Scientist: What is the target, and where does the binder sit?

Colleague: It is a Tr-type G domain-containing protein from Meloidogyne, the root-knot nematodes. The site is a target strand flanked by helices and loops with many hydrophobic residues. The 92-residue minibinder pairs its first strand with that strand and lays its third helix nearby. All structures and outcomes here come from computer models, not measurements.

Scientist: The target sequence is: MRAINGDAALLIVDCETWHSSSQQFSYNQSSIAVAAMNNVKQLIVVCNKMDKTVPKFSEAIYEEVKRTFYNCLKNKKSFNITSVAFVPISGLEGDNILEPSDRMLWFKGWNIERKDGNANGKTLLEALKTIEL

The starting binder is: MKKKKKIIIIPNLPGSPLPFIKKGDGLSLALLFERTIKNKEDFEEFKKELVEVAKENKIDEKEVKNAIKLLELLAEELEDSDIDISIFILKS

Structure prediction before any mutation:
């Protein structure tokens, strides 16, 4: 595989089937490896299908997804990734993509700490705008 | 002229093959394809290619449609801003 040298990687996680065991673990491991192989330093983890969690738009599921994904990051030698944001959305219903969602008021926003300057926001679009060239 | 940002998107398609298979003592990236998307025409061609690859790998058509819908929304919103998106899907 040739390195593409991406500025960032957008990793889409399915929160509806989060409790699925081996498939979700394999996705997490493989997606991080692909990002690392392409020298990506900035990661945006899109926690998708929040409209399909049980209960819908579940903070608990979002936090569990975030925790589990962080554990995958810690267990890899691809620690060159210096910036990670976790952004809960509903691709189907549009929540938190362009505008903040009133169905996820518990989500106070993502925050990125990095040498070039800190950034914060709520929506996926805002996160995409933080990507450095 | 603003330089466009390169974003690698790795969709989570249920039932899709893993991007790595065991080969001897190592792993190889498999069942992905590379597509640089610089404009809407490239995006339309990419969507057709994704549908074909998904059929060949028996990925659920509903999940492919949902993934494409999210990618369409992102591409349209980024096109209207000073941010452009180039989608890279790796191939073996």
């Amino acid at each position: 595989m040739r390195a593409i040298n991406g500025d960032a990687a957008l990793l889409i996680v399915d929160c509806e089937t989060w409790h699925s065991s081996s498939q979700q673990f394999s996705y997490n491991q493989s997606s991080i490896a692909v990002a690392a192989m392409n020298n990506v330093k900035q990661l945006i983890v899109v926690c998708n299908k929040m409209d399909k969690t049980v209960p819908k738009f579940s903070e608990a599921i979002y936090e569990e997804v975030k925790r589990t994904f962080y554990n995958c990051l810690k267990n890899k030698k691809s620690f060159n990734i210096t910036s990670v944001a976790f952004v809960p959305i509903s691709g189907l219903e549009g929540d938190n993509i362009l505008e903040p969602s009133d169905r996820m008021l518990w989500f106070k926003g993502w925050n990125i700490e990095r040498k070039d300057g800190n950034a914060n926001g709520k929506t996926l679009l805002e996160a995409l705008k933080t990507i450095e060239l | 002229m603003k330089k466009k940002k390169k974003i690698i998107i790795i969709p989570n398609l249920p039932g899709s093959p893993l991007p790595f298979i065991k080969k001897g003592d190592g792993l190889s990236l498999a069942l992905l394809f590379e597509r640089t998307i610089k404009n809407k025409e490239d995006f339309e061609e990419f969507k057709k290619e994704l549908v074909e690859v998904a059929k060949e790998n028996k990925i659920d058509e509903k999940e492919v449609k949902n993934a494409i819908k999210l990618l369409e929304l992102l591409a349209e919103e980024l096109e209207d801003s000073d941010i452009d998106i180039s989608i890279f899907i790796l191939k073996s």

Each trial is compared with the parent sequence, the best design so far. The first puts leucine in place of Asn12 and arginine in place of Ser81. Asn12, in the first strand, touches target Tyr27, while Ser81, in a loop, has no lasting contact. What happens?

Colleague: The pair scores above the start and becomes the parent sequence. Leu12 touches target Asp14 as well as Tyr27. Arg81 hydrogen-bonds to the target backbone at Leu128 and Ile131 and rests against Lys129 and Leu133. Arginine's reach may help, but neither edit can be credited alone.

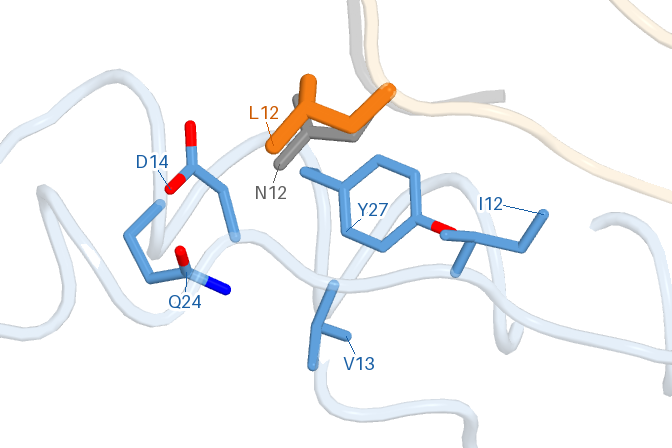
Leucine in place of Asn12 near target Asp14 and Tyr27, with the old side chain gray, the new one orange and target residues blue. In every panel, a dashed line is a polar contact in that particular model; some don't hold up in repeat predictions, and the text doesn't count them.

Scientist: What about valine in place of Leu18, a loop residue that grazes target Ser22, Gln23 and Ser26?

Colleague: It scores about level, so leucine stays. Val18 only brushes target Ser26, and trading one marginal contact for another probably matters little.

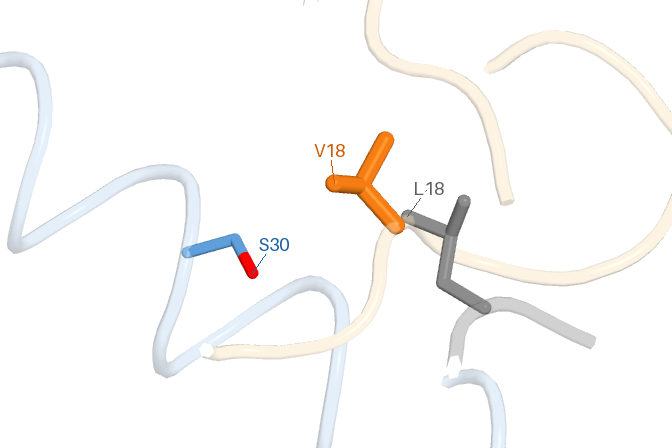
Valine in place of Leu18 near target Ser30, with the old binder laid onto the new pose.

Scientist: Binder Ile10, in the first strand, makes backbone hydrogen bonds with target Leu10, Ile12 and Tyr27, and sits against Leu11, Ser31 and Val34. How does phenylalanine in place of Ile10 fare?

Colleague: It scores far below the parent sequence, and no reliable complex is predicted. The ring may be too bulky for a space that suits compact, strand-favoring isoleucine.

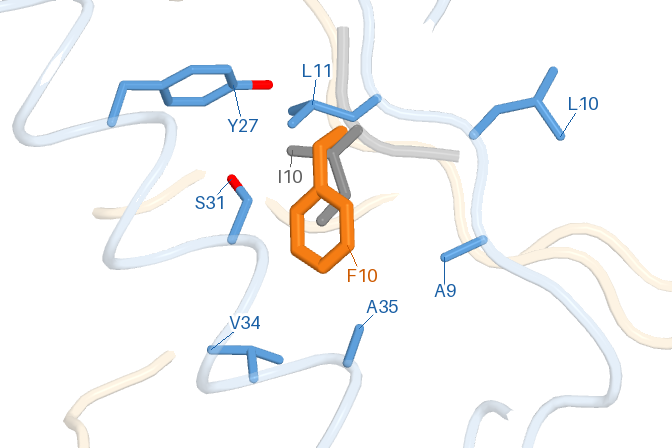
Phenylalanine in place of Ile10, with target Leu11, Tyr27, Ser31 and Val34.

Scientist: Take alanine in place of both Pro19 and Leu74. The loop proline skims target Ser26, and the third-helix leucine contacts target Leu10 and Leu124.

Colleague: That design scores far below the parent sequence, with no dependable placement. Shortening Leu74 could leave a hydrophobic gap, and losing proline could loosen the loop, but the effects cannot be separated.

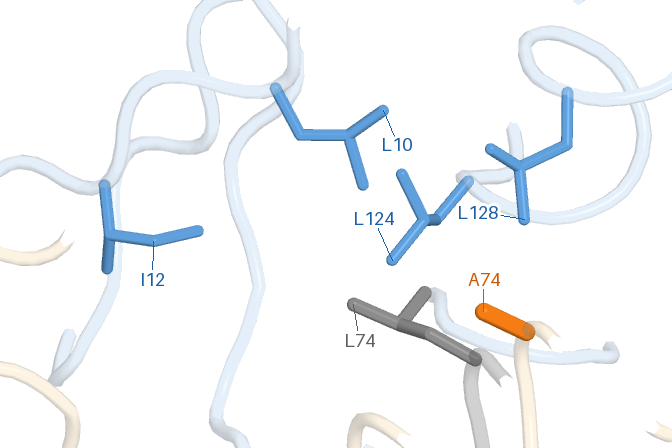
Alanine in place of Leu74, with target Leu10, Ile12, Leu124 and Leu128.

Scientist: On the same helix, Leu70 lies against target Ile12 and Ile89. What does glutamate in place of Leu70 do?

Colleague: It scores far below the parent sequence and leaves the binding arrangement uncertain. The likely cost is burying a charge against two hydrophobic side chains.

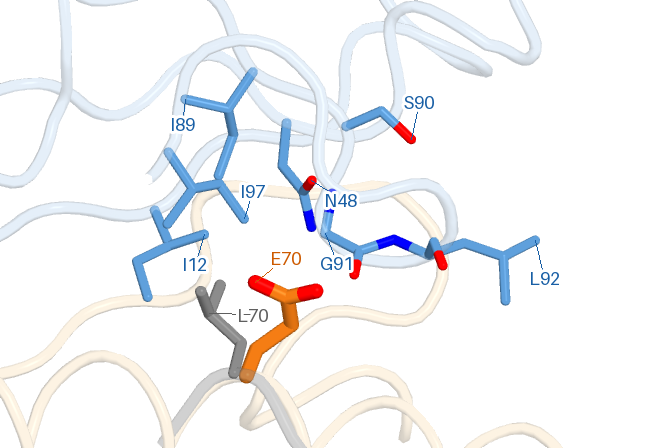
Glutamate in place of Leu70, laid onto the earlier design's pose, near target Ile12 and Ile89.

Scientist: And valine in place of Arg81, the loop residue that bonds to the target backbone at Leu128 and Ile131 and touches Lys129 and Leu133?

Colleague: Valine scores far below arginine, without a trustworthy pose. Its side chain cannot make those hydrogen bonds. The original serine lacks those contacts too, so valine's branched shape may also suit the loop poorly.

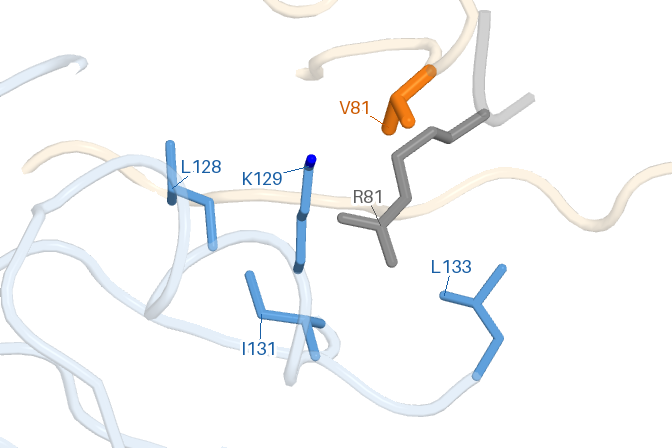
Valine in place of Arg81, with target Leu128, Lys129, Ile131 and Leu133.

Scientist: How about alanine in place of Leu18, the loop residue lightly touching target Ser22, Gln23 and Ser26?

Colleague: This scores above the parent sequence and is carried forward. Ala18 has no persistent target contact, so the contacts don't explain the gain.

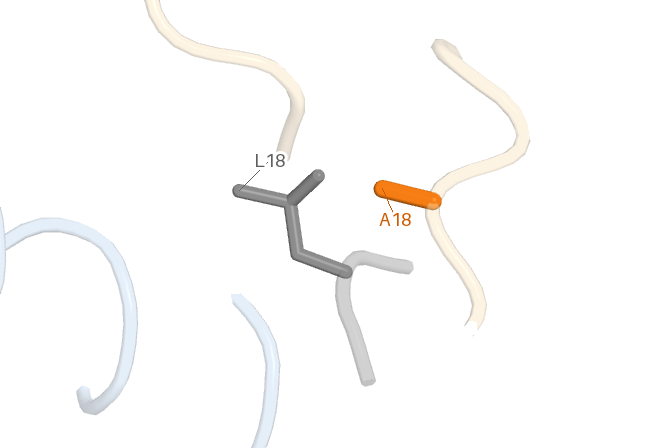
Alanine in place of Leu18, with the old binder laid onto the new pose and no target residue close enough to draw.

Scientist: Consider tryptophan in place of Glu77 with aspartate in place of Arg81. Glu77, on the third helix, touches target Leu98 and Leu125. Arg81 now bonds to the backbone of target Leu128, touches Lys129 and forms a salt bridge with Glu132.

Colleague: Together they score far below the parent sequence. Trp77 lies against target Leu125, Leu128 and Lys129, while Asp81 makes no stable contact. Reversing the charge near target Glu132 plausibly hurts, though tryptophan may contribute.

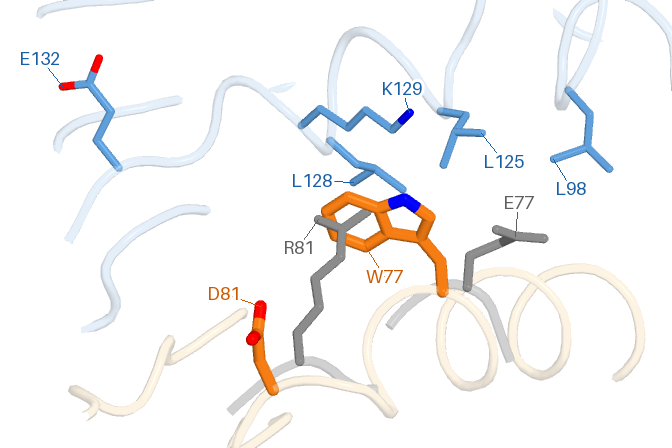
Tryptophan in place of Glu77 and aspartate in place of Arg81, with target Leu125, Leu128, Lys129 and Glu132.

Scientist: What of serine in place of Pro11 with glycine in place of Glu63? Pro11, in the first strand, grazes target Ile12 and Tyr27. Glu63, on the third helix, makes a salt bridge with target Lys49 but lies near the like-charged Glu16.

Colleague: The result scores below the parent sequence. The binder shifts, and its Ile10 loses target Tyr27. Ser11 brushes target Ile12, and Gly63 skims target Gly91 and Leu92. The missing salt bridge or added flexibility at either position could be responsible.

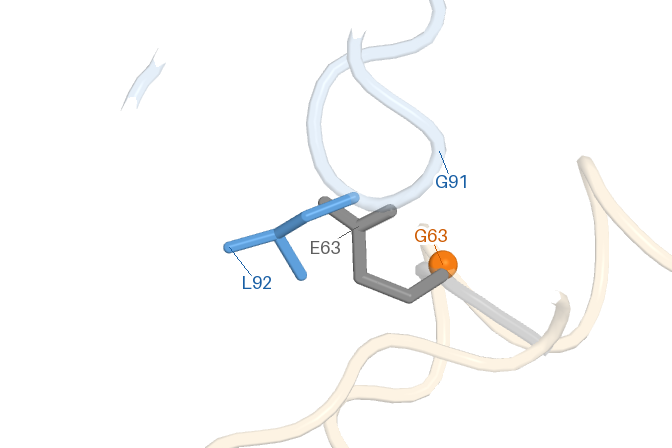
Glycine in place of Glu63 near target Gly91 and Leu92, with the old binder laid onto the new pose.

Scientist: Binder Ile9, in the first strand, rests on target Leu10. What happens with leucine in place of Ile9?

Colleague: Leucine scores far below isoleucine, and no convincing complex emerges. They are the same size, so shape probably matters: isoleucine branches next to the backbone, which favors a strand.

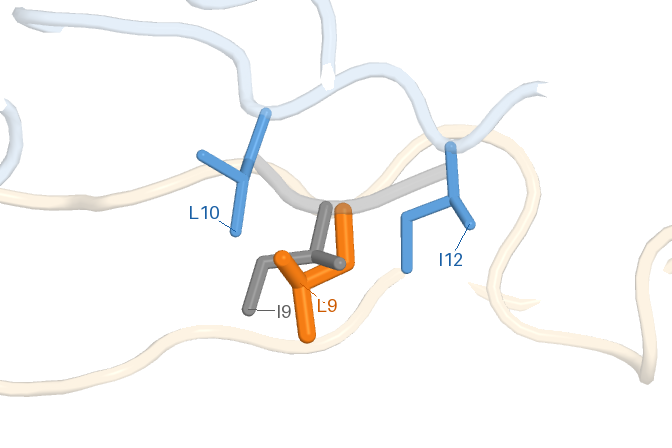
Leucine in place of Ile9, with target Leu10 and Ile12.

Scientist: And tryptophan in place of Glu63, the helix residue that pairs with target Lys49 near Glu16?

Colleague: It scores far below the parent sequence, with the binder's position unresolved. Tryptophan cannot form the salt bridge, and its bulk may crowd this charged patch.

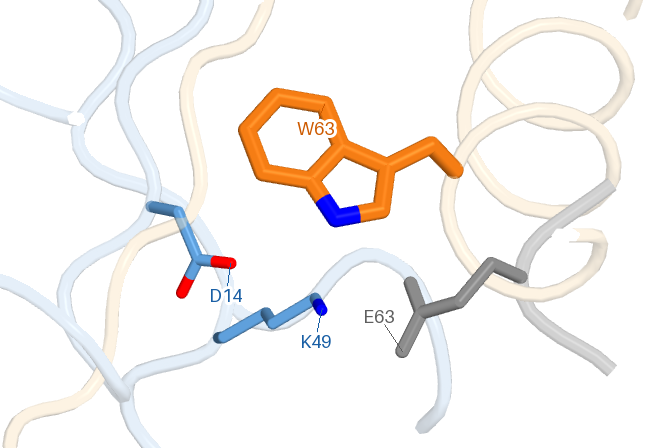
Tryptophan in place of Glu63, laid onto the earlier design's pose, near target Asp14 and Lys49.

Scientist: What about tyrosine in place of Pro11, the strand residue in faint contact with target Ile12 and Tyr27?

Colleague: That scores far above the parent sequence and is kept. The pose shifts, with Tyr11 settling against target Ile12. Binder Leu12 gains backbone hydrogen bonding with that same residue, and binder Glu34 forms a salt bridge with target Arg2, although binder Ile10 loses target Tyr27. Proline constrains the backbone and lacks an amide hydrogen, so replacing it may extend the strand pairing. Serine brings no gain alongside Gly63, which leaves open whether the ring is needed too.

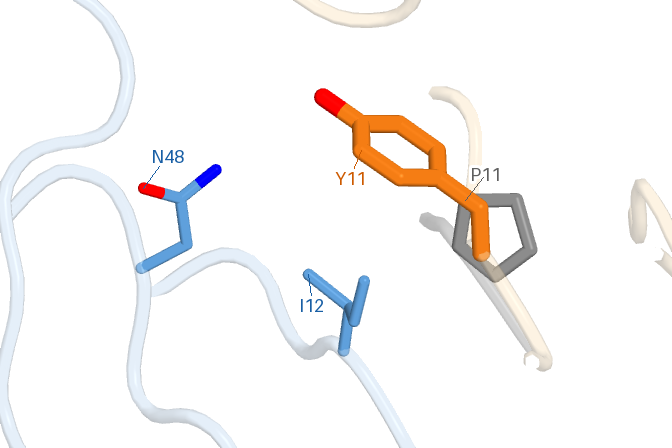
Tyrosine in place of Pro11, with target Ile12 and Asn48.

Scientist: Leu73, on the binder's third helix, contacts target Ile97. How does glutamate in place of Leu73 do?

Colleague: It scores below the parent sequence. The binder moves, and Glu73 meets target Leu125 instead. A charged group probably suits this hydrophobic surface less well than leucine.

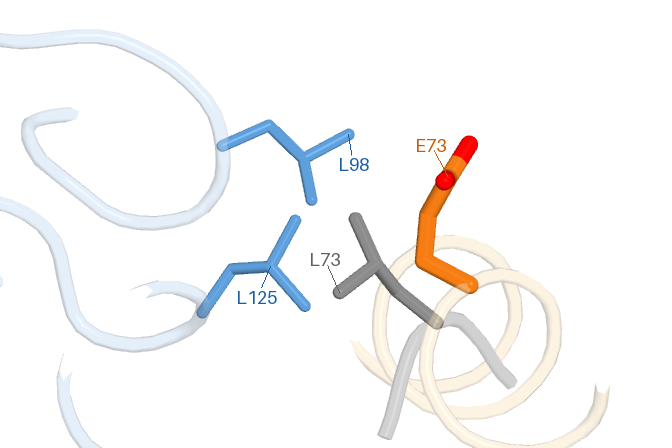
Glutamate in place of Leu73 near target Leu98 and Leu125, with the old binder laid onto the new pose.

Scientist: And isoleucine in place of Leu74, its neighbor against target Leu10 and Leu124?

Colleague: The two score about the same, so leucine remains. Ile74 keeps both contacts and adds target Leu128, suggesting that either shape fills the space adequately.

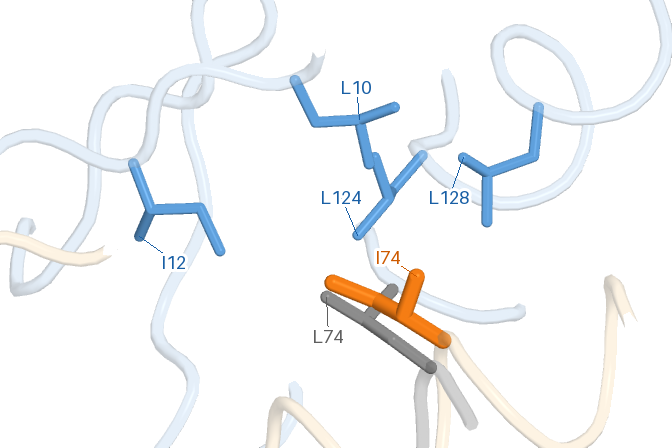
Isoleucine in place of Leu74, with target Leu10, Leu124 and Leu128.

Scientist: In the first strand, Ile7 touches target Ile131. What does leucine in place of Ile7 change?

Colleague: It scores roughly even with the parent sequence and is not kept. Leu7 retains target Ile131 and adds Ala8 and Ala9. This position seems less sensitive to branching than binder position 9.

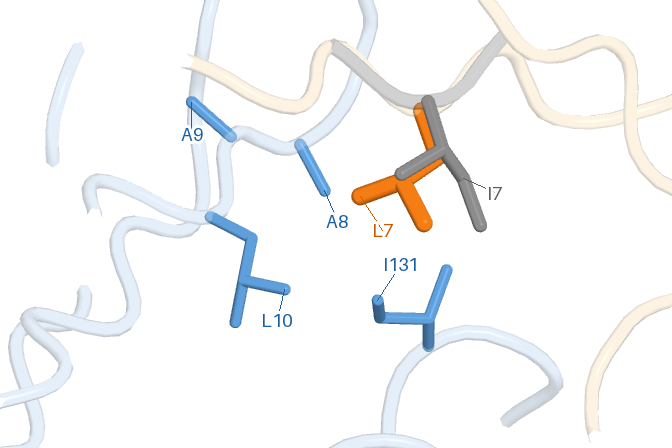
Leucine in place of Ile7, with target Ala8, Ala9 and Ile131.

Scientist: Suppose the third helix has glutamate in place of Asn66, which grazes target Leu92, and isoleucine in place of Leu74, which contacts target Leu10 and Leu124.

Colleague: The pair scores on a par with the parent sequence, which stays. Glu66 forms a salt bridge with target Lys52 and leans on Leu92, while Ile74 again adds target Leu128. The new charge pair may only repay the cost of displacing water.

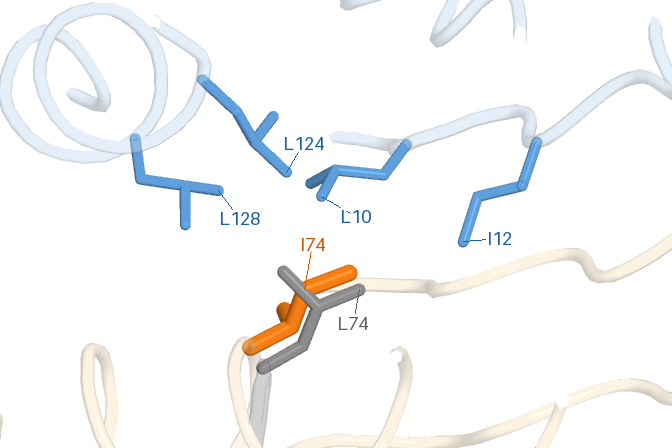
Isoleucine in place of Leu74, with target Leu10, Ile12, Leu124 and Leu128.

Scientist: What about threonine in place of Ile9 with glutamate in place of Gly26? Strand residue Ile9 now rests on target Ile12, and Gly26, in the first helix, brushes target Ile32.

Colleague: This variant scores far below the parent sequence, and its pose shifts. Glu26 finds no regular partner. Thr9 touches target Ala9 and makes backbone hydrogen bonds with Ala8 and Leu10, previously the partners of binder Ile8. That suggests the strand slips out of register, though either edit could cause it.

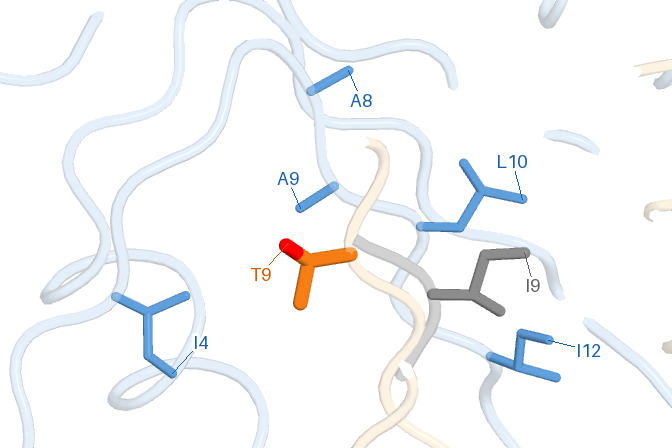
Threonine in place of Ile9, with target Ala8, Ala9, Leu10 and Ile12.

Scientist: And glycine in place of Tyr11 with tyrosine in place of Glu77? The strand's Tyr11 contacts target Ile12, and the helix's Glu77 contacts target Leu125.

Colleague: The combination scores far below the parent sequence. Tyr77 touches target Leu125, Leu128 and Lys129 and hydrogen-bonds to Glu132 and the Leu128 backbone. But the binder shifts, Gly11 only skims target Ile12 and Tyr27, and binder Leu12 loses its backbone pairing with target Ile12. Flexible glycine probably frays the strand, although the edit at position 77 may share the blame.

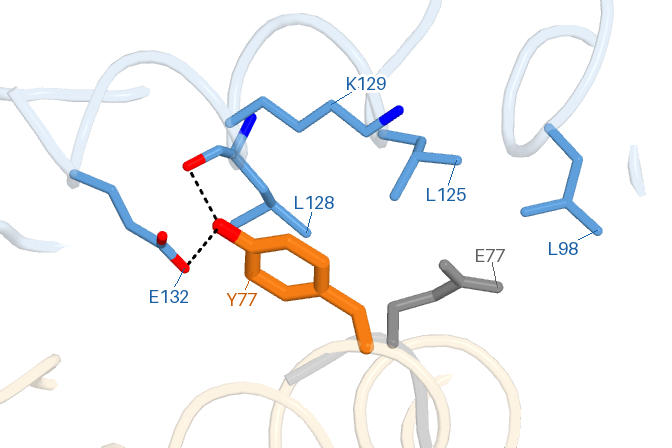
Tyrosine in place of Glu77, with target Leu125, Leu128, Lys129 and Glu132.

Scientist: Which design is best overall?

Colleague: The one with tyrosine in place of Pro11, leucine in place of Asn12, alanine in place of Leu18 and arginine in place of Ser81. It scores far above the start, with a confidently predicted interface. Its sequence is: MKKKKKIIIIYLLPGSPAPFIKKGDGLSLALLFERTIKNKEDFEEFKKELVEVAKENKIDEKEVKNAIKLLELLAEELEDRDIDISIFILKS

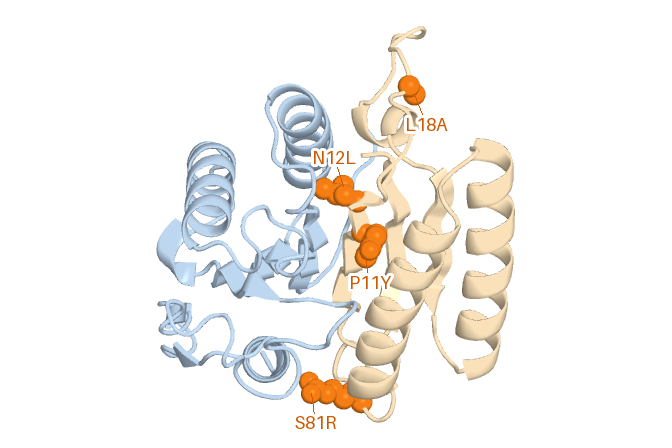
The whole final complex, with the target pale blue, the binder pale orange and side chains that differ from the start as orange spheres.

Scientist: So what does this target want from a binder?

Colleague: The predictions favor a binder strand whose residues 6, 8, 10 and 12 pair with the target backbone from Asp7 to Ile12. They prefer isoleucine at binder positions 9 and 10 and tyrosine at 11, while position 7 accepts isoleucine or leucine. On the third helix, they favor leucines at 70, 73 and 74 against the target's hydrophobic surface, with isoleucine tolerated at 74. At the margins, they favor binder Glu63 near target Lys49, binder Arg81 near target Glu132, and a small alanine at loop position 18.

They argue against negative charge at binder positions 70 and 73, large rings at 10 and 63, altered branching at 9 and valine at 81. Glycine at 11 or 63 and aromatics at 77 are also suspect, though each appears only alongside another edit. Added contacts alone do not ensure better predicted binding, particularly when the strand pairing is disturbed.